# Interface mutations in a nanobody designed against TusB

## The starting design and its pose

The starting design was a 124-residue nanobody (VHH) directed at the sulfurtransferase complex subunit TusB from Gammaproteobacteria. All structures and binding effects described here were computed, and none was measured.

Target sequence: MVLHHLYGQQQLADCLALVGANDTLLIMDAGLLEVAGDALSALPCAVMLLNDTEFYGTDHSGPPVIDTSGWLELVCQHPHSMSWT

Starting nanobody: QVQLQESGGGLVQAGGSLRLSCATSTHILITYNMAWFRQAPGKEREFVAVLGPVGSGTDYANSVKNRFTISRDNAKNTVYLQMNSLKPEDTAVYYCAAKPSWKDLRRPESYANWGQGTQVTVSS

Predicted structure:
């Protein structure tokens, strides 16, 4: 189980090709949803957006939004992490 | 593999309360969208409530809003459905379901992982 952090578009295709069903993908920048939203929704793994604003909820137009405390829980539950720029 | 096990169903008088439980693994509880559906006799399975991953939010069917509350207990690896002010119309088999993707969370056909169900019967 790998926690993937996606920061940018440069490695986007490599990231999407590598993630497995038991992995988790955390989107670090909301702008990536504009360029990759359809591909992200088709992934076999859980996908979330990290957002530190006070706006939280299950937004049916995009992936679930989590705060920093949710991010800490993800880190604690995944033995490995990767970052993609 | 996703394993979901419901419990807590039973017979209750109208106006009463029940709490349903759905046990699963820590990974599923933290990362998946977890939902409750229900199916009354002769009817199709309908959406009740959904809880997103840790740190995210919830959504409810209008028919249960302000009466039902979905929550999680990470220490017990369990999602709960607290059902208050129960009505005979709430009589159904209640199912726990889970999926990693966020699309079509209110549609039972979009879920591949289901529990076996627990019967809730509300008498007048």
């Amino acid at each position: 189980m790998v926690l993937h952090h996606l920061y940018g578009q440069q490695q986007l295709a490599d990231c999407l090709a590598l993630v497995g069903a038991n992995d988790t993908l955390l989107i670090m920048d909301a702008g990536l949803l504009e360029v990759a939203g359809d591909a992200l929704s088709a992934l076999p793994c859980a996908v979330m957006l990290l957002n530190d604003t006070e706006f939280y909820g299950t937004d049916h137009s995009g992936p679930p939004v989590i705060d920093t405390s949710g991010w800490l829980e993800l880190v604690c539950q995944h033995p490995h992490s990767m970052s993609w720029t | 593999q996703v394993q979901l096990q419901e419990s807590g169903g039973g017979l209750v008088q109208a106006g009463g309360s029940l709490r349903l439980s759905c046990a699963t693994s820590t990974h599923i509880l933290i990362t998946y969208n977890m939902a409750w559906f229900r199916q009354a006799p002769g009817k199709e399975r309908e959406f009740v409530a959904v809880l997103g991953p840790v740190g995210s939010g919830t959504d409810y069917a209008n028919s249960v809003k302000n009466r039902f509350t979905i929550s999680r207990d990470n220490a017990k690896n369990t999602v709960y459905l607290q059902m208050n002010s129960l009505k005979p119309e709430d009589t159904a088999v209640y199912y726990c379901a889970a999926k990693p993707s966020w699309k079509d969370l209110r549609r039972p056909e979009s879920y591949a992982n289901w529990g076996q169900g627990t019967q809730v019967t509300v008498s007048s």

Residues are numbered sequentially along each chain, without an antibody numbering scheme.

In CDR1, T26 and I30 rested against target Q77, H27 against target M1, and T31 against target M48. In CDR2, P53 met target M48 and P64, V54 lay on target G70 and E73, and D59 hydrogen-bonded to target H60. CDR3 placed P100 against target C45 and A46, K103 beside target S41, and L105 beside target H60. Its W102 occupied a pocket lined by target L40, S41, V47, G62, P63 and P64.

Each candidate carried mutations in the nanobody and was compared with the incumbent, the best design up to that point.

## The CDR3 pocket and the CDR2 contact patch

The interaction made by the W102F variant was predicted to gain strength over the starting design. Phenylalanine touched the same pocket residues as tryptophan, although it gave up a hydrogen bond to the backbone of target G62. The smaller ring may have fitted this largely nonpolar pocket more comfortably. This candidate became the incumbent.

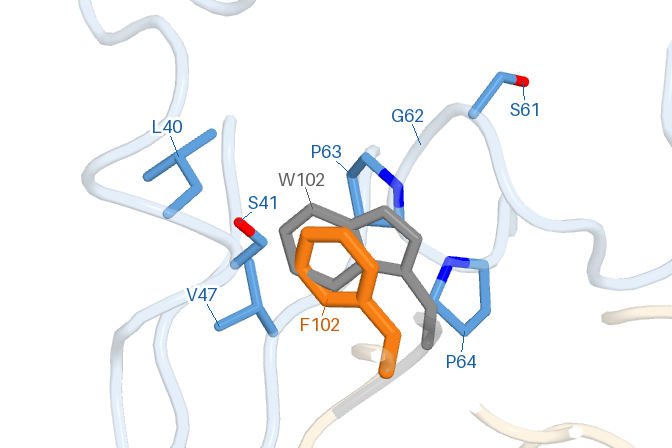
W102F among target L40, S41, V47 and G62 to P64, with the old side chain in gray, the new one in orange and target residues in blue. Dashes in these pictures mark polar contacts in a single prediction; some don't hold up in repeat predictions, and the text doesn't count them.

Engineered into the incumbent, V54R loosened predicted binding. Valine had rested against target E73, whereas arginine formed a salt bridge with it, hydrogen-bonded to target S69 and touched target G70. These added contacts did not explain the loss, though confining a long, charged side chain may have cost more than they returned.

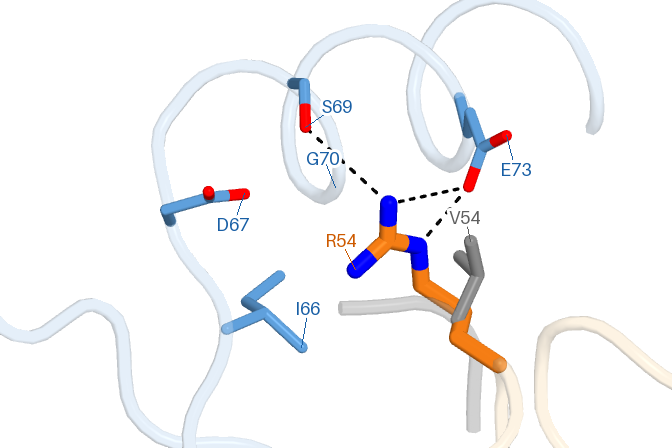
V54R beside target S69, G70 and E73.

The S56R+D59T change was predicted to help binding. Serine 56 had touched target P64, while arginine lay along target I66, hydrogen-bonded to target S69 and formed salt bridges with target D67 and E73. Binder V54 also gained contact with target I66 and L74, and framework R72 paired with target E73.

Neither residue at binder position 59 held a steady contact in this comparison. Arginine's match to the acidic patch was therefore the likelier cause, although the mutations were not separated. Both were carried forward in the new incumbent.

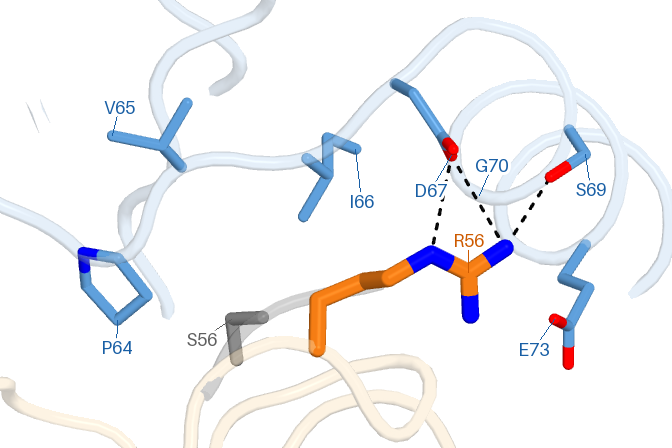
S56R near target I66, D67, S69 and E73.

After V54R+S101T, the binder was predicted to bind far more loosely. R54 reached target D67, S69 and E73 but gave up valine's nonpolar contacts with target I66 and L74. Binder R56 lost its hold on target I66 and D67, suggesting that the arginines competed for one patch. T101 added a contact with target P44, where serine had only grazed target L43 and C45.

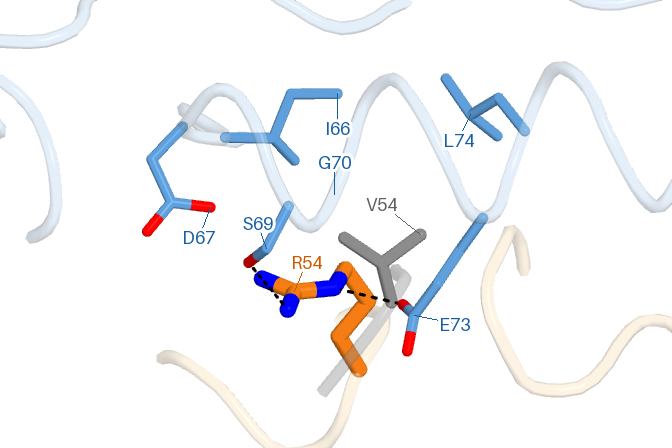
V54R among target I66, D67, S69, E73 and L74.

## CDR1 and CDR2 along the target helix

The predicted outcome of I30V+V54R for engagement of the target was a large loss. V30 kept isoleucine's contacts with target E73 and Q77. R54 again traded target I66 and L74 for polar partners, and binder R56 lost target I66 and S69. The disturbance seemed to lie mainly in CDR2.

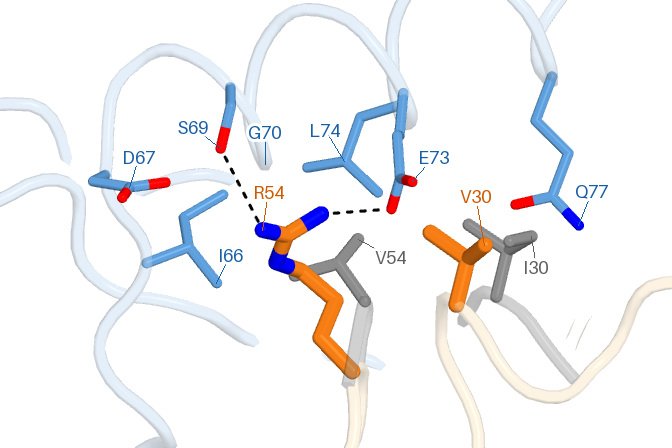
I30V+V54R beside target D67, S69, E73 and Q77.

For I30Y+Y32H, computed binding was lower. Tyrosine 30 met target E73 and Q77 just as isoleucine had, and binder position 32 made no lasting contact before or after. A larger ring thus found no new partner on the helix, but the contacts offered no clear reason for the decline.

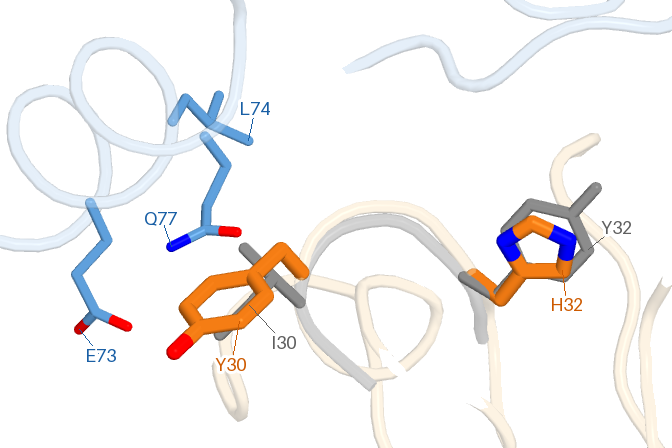
I30Y+Y32H with target E73, L74 and Q77.

The interaction made by the T26D+S101G variant was predicted to lose much of the incumbent's strength. D26 gave up threonine's contact with target Q77, while G101, like serine, only brushed target L43 and C45. Binder H27 also left target M1, and binder V54 left target E73. Added negative charge near an acidic surface, or greater flexibility in CDR3, could have contributed.

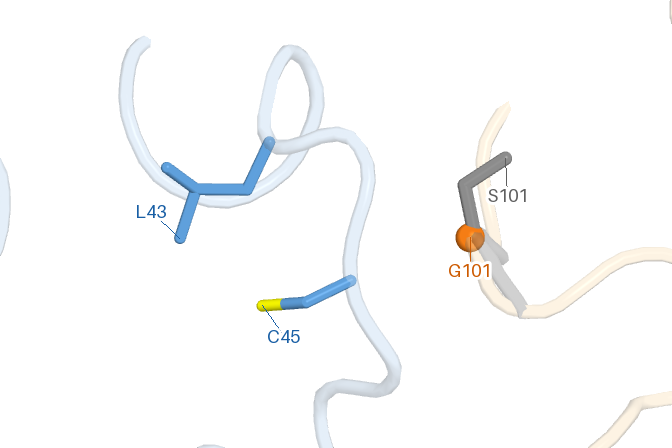
S101G next to target L43 and C45.

Introduced alone into the incumbent, which now carried R56, V54R greatly loosened modelled binding. R54 formed salt bridges with target D67 and E73 but abandoned target I66 and L74, and binder R56 again lost target I66 and S69. This mutation was therefore sufficient for a large loss. Its salt bridges apparently could not repay the lost nonpolar contact and the disturbance of its neighbor.

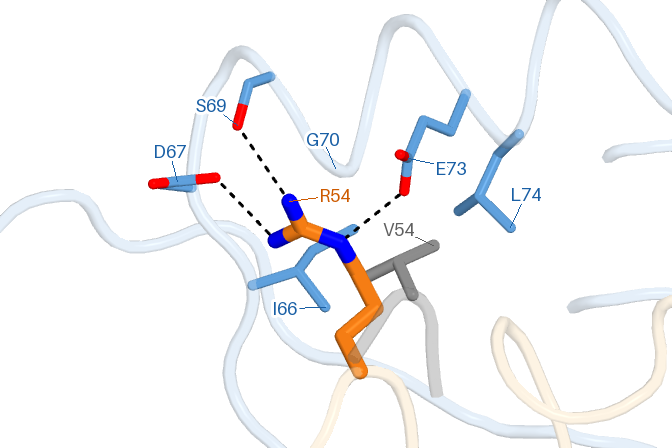
V54R with target I66, D67, S69, G70, E73 and L74.

The R56S+P100A change was predicted to hurt binding. Serine merely skimmed target P64, V65 and I66, leaving none of arginine's salt bridges, and framework R72 and N74 both let go of target E73. A100 retained proline's contacts with target C45 and A46. The lost polar network was the more visible cause, although proline's rigidity may also have mattered.

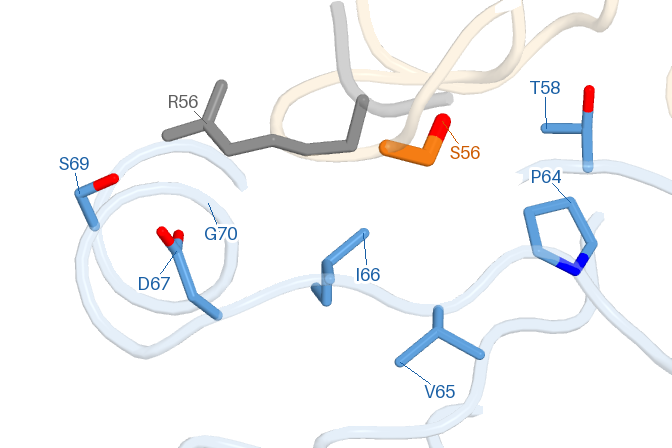
R56S near target P64, V65, I66 and D67.

After R56K, the binder was expected to bind more loosely. Lysine kept the salt bridge to target D67 but lost target I66, S69 and E73, and a new bridge between binder R106 and target D59 did not compensate. Positive charge alone was evidently insufficient, probably because arginine's broad guanidinium group can engage several partners at once.

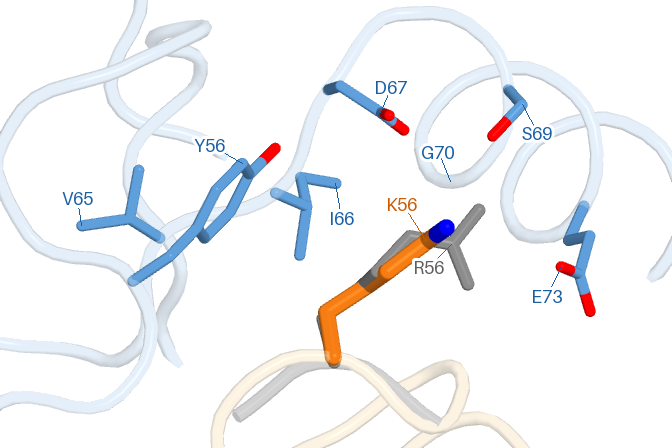
R56K beside target I66, D67, S69 and E73.

## The CDR3 pocket with CDR1 and CDR2

The computed outcome of T31I+F102W was a large loss of engagement. Threonine 31 had sat lightly near target T24, A46, M48, L74 and H78, whereas isoleucine pressed against target A46 and H78. The restored tryptophan touched target S61 but no longer reached target L40. Its return agreed with the earlier preference for phenylalanine, although extra bulk at position 31 may have shared the blame.

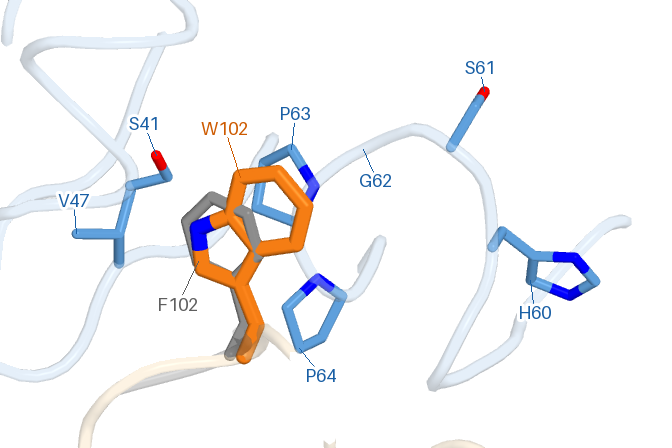
F102W among target S41, V47, S61, G62, P63 and P64.

For T31V+F102L, predicted binding was far lower. The candidate could not be placed reliably on the target, so its contacts could not be read. It lacked both the hydroxyl at binder position 31 and the flat ring that had filled the pocket, and either loss might have mattered.

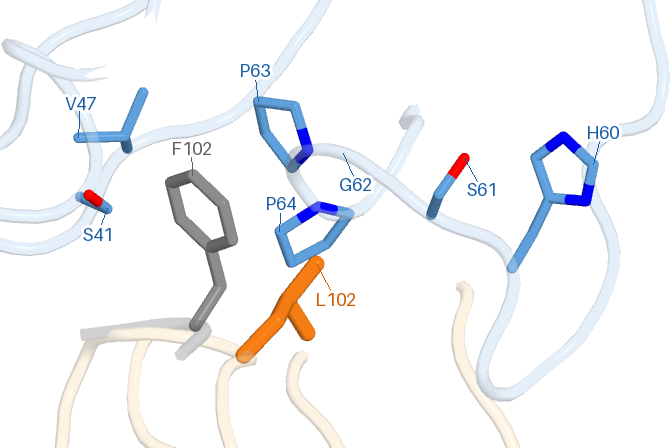
F102L with target S41, V47 and G62 to P64.

The interaction made by the I30H+R56L variant was predicted to be far weaker than the incumbent's, and the pose shifted. H30 left target E73 and Q77 and only grazed target A46. L56, unable to form salt bridges, settled on target G70, E73 and L74, while binder V54 moved from target I66 and G70 to M48. Arginine may have helped to hold CDR2 in register.

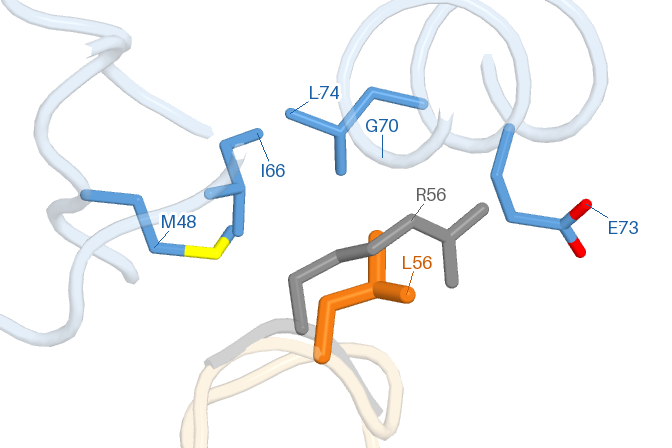
R56L near target I66, G70, E73 and L74, with the old binder laid onto the new pose.

Engineered into the incumbent, R56S+F102Y loosened predicted binding. Tyrosine kept phenylalanine's pocket contacts and added a hydrogen bond to the backbone of target S41. S56 touched only target P64, while binder V54 lost target I66 and framework R72 lost target E73. Removal of arginine plausibly outweighed anything the new hydroxyl offered.

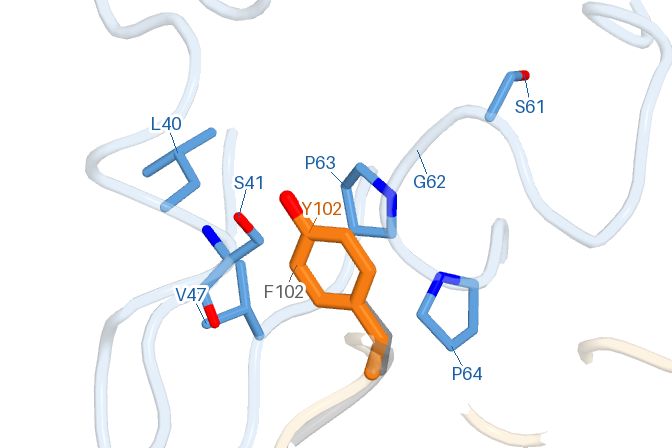
F102Y among target L40, S41, V47, G62, P63 and P64.

The V54M+R56K change hurt computed binding. Methionine preserved valine's contacts with target I66, G70, E73 and L74, but lysine made only glancing contact with target T58, V65 and D67. Framework R72 and N74 also lost target E73. Since R56K had been unfavorable alone, the decline could not be pinned on methionine.

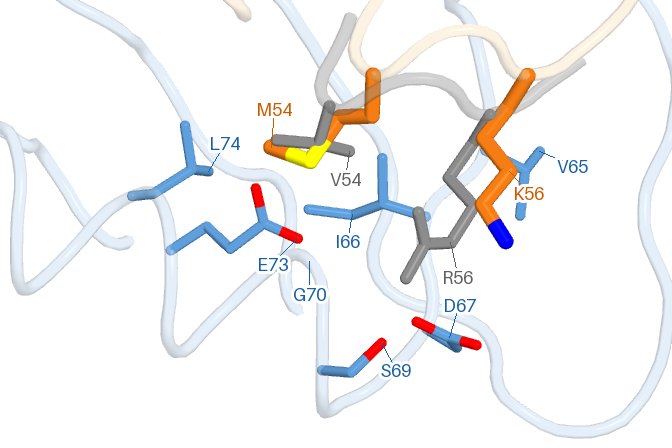
V54M+R56K beside target I66, D67, G70, E73 and L74.

## CDR1 and the rim of the interface

After I30M+K103S, the binder was expected to bind far more loosely, and its placement was uncertain. In the incumbent, I30 had lain against target E73 and Q77, and K103 had only brushed target S41. The candidate had a more flexible side chain at the helix and less positive charge, but no dependable contacts were available to explain the loss.

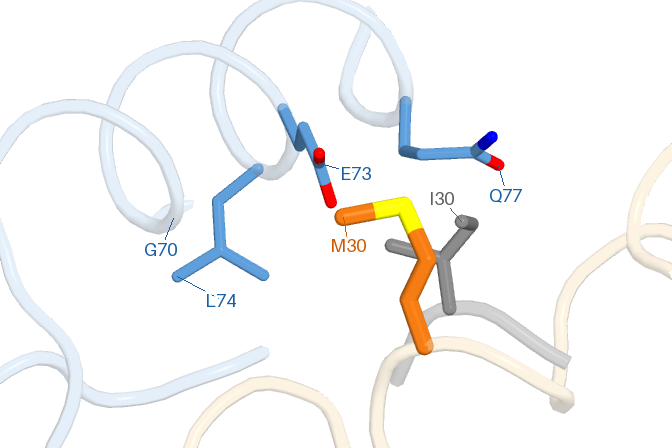
I30M with target G70, E73, L74 and Q77.

The predicted outcome of T31N+V54A was a large loss, again without a trustworthy binding geometry. Alanine would cover less of target I66, G70 and L74 than valine had. Asparagine would put an amide near the nonpolar target residues A46 and M48. Both explanations remained conjecture.

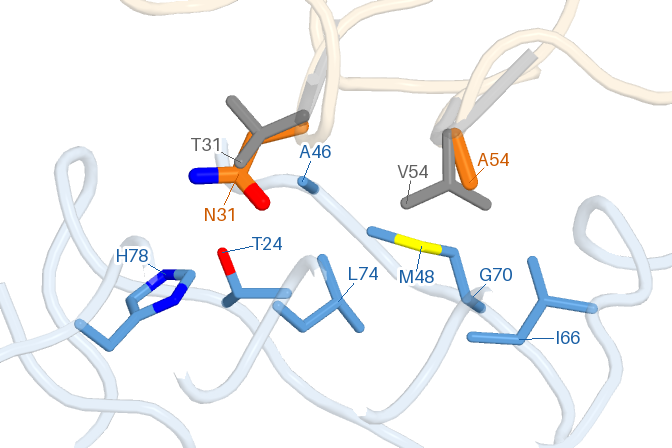
T31N+V54A near target A46, M48, I66, G70 and L74, with the variant laid onto the earlier design's pose.

For I30Y+K103Y, modelled binding was much lower. Y30 kept the contacts with target E73 and Q77, and Y103 leaned more firmly on target S41 than lysine had. Framework N74 lost its hydrogen bond to target E73. These modest changes hardly accounted for so large a drop, although this candidate also lacked the charge of K103.

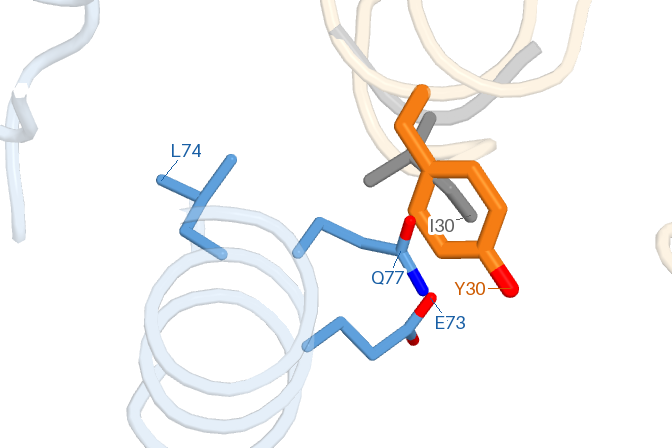
I30Y beside target E73, L74 and Q77.

The interaction made by the I30S+F102Y variant was predicted to gain strength over the incumbent. Serine gave up isoleucine's contact with target Q77 but hydrogen-bonded to target E73. Tyrosine retained the pocket contacts and again bonded to the backbone of target S41. Binder R56 lost its salt bridge with target E73 and gained contact with target Y56.

Each new hydroxyl had found a polar partner, which plausibly explained the gain, but neither mutation was tested alone. Both were retained.

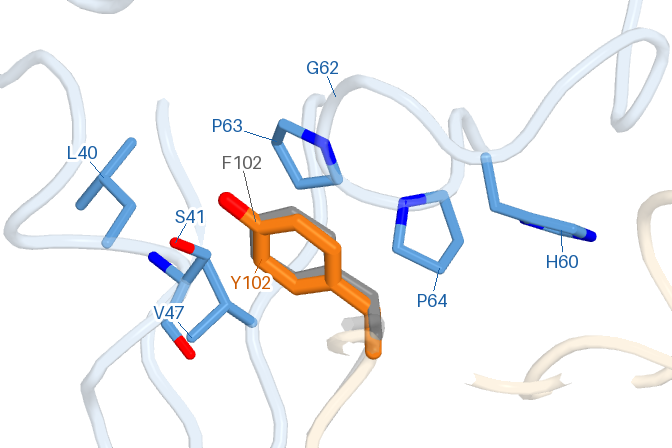
F102Y in the pocket of target L40, S41, V47, G62, P63 and P64.

## The resulting design

The best design overall differed from the start by I30S+S56R+D59T+W102Y. It was predicted to bind far better than the starting nanobody, and its interface was modelled with confidence.

Final sequence: QVQLQESGGGLVQAGGSLRLSCATSTHILSTYNMAWFRQAPGKEREFVAVLGPVGRGTTYANSVKNRFTISRDNAKNTVYLQMNSLKPEDTAVYYCAAKPSYKDLRRPESYANWGQGTQVTVSS

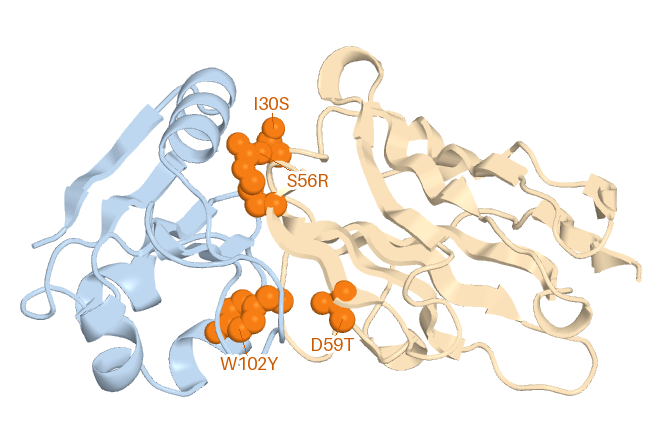
The whole final complex, with the target in pale blue, the binder in pale orange and the side chains that differ from the start as orange spheres.

## What the predictions favor against TusB

The predictions favored a single aromatic ring at binder position 102, in the pocket formed by target L40, S41, V47 and G62 to P64. Phenylalanine outperformed tryptophan, and tyrosine could also bond to the target backbone. Binder P53 and P100 supplied flanking nonpolar contacts, the former with target M48 and P64 and the latter with target C45 and A46.

In CDR2, the favored arrangement was a compact nonpolar residue beside an arginine. Binder V54 covered target I66, G70 and L74, while binder R56 engaged target I66, D67 and S69. Target E73 was served by binder S30 and framework R72 and N74, suggesting that a small hydrogen-bond donor suited position 30.

The clearest mutations to avoid were arginine at binder position 54 and lysine at 56, each predicted to weaken binding on its own. Serine or leucine at 56, leucine at 102, bulky replacements at 30, and changes to binder T26, T31, S101 or K103 also fared poorly, but only in pairs, so their individual costs remained unresolved.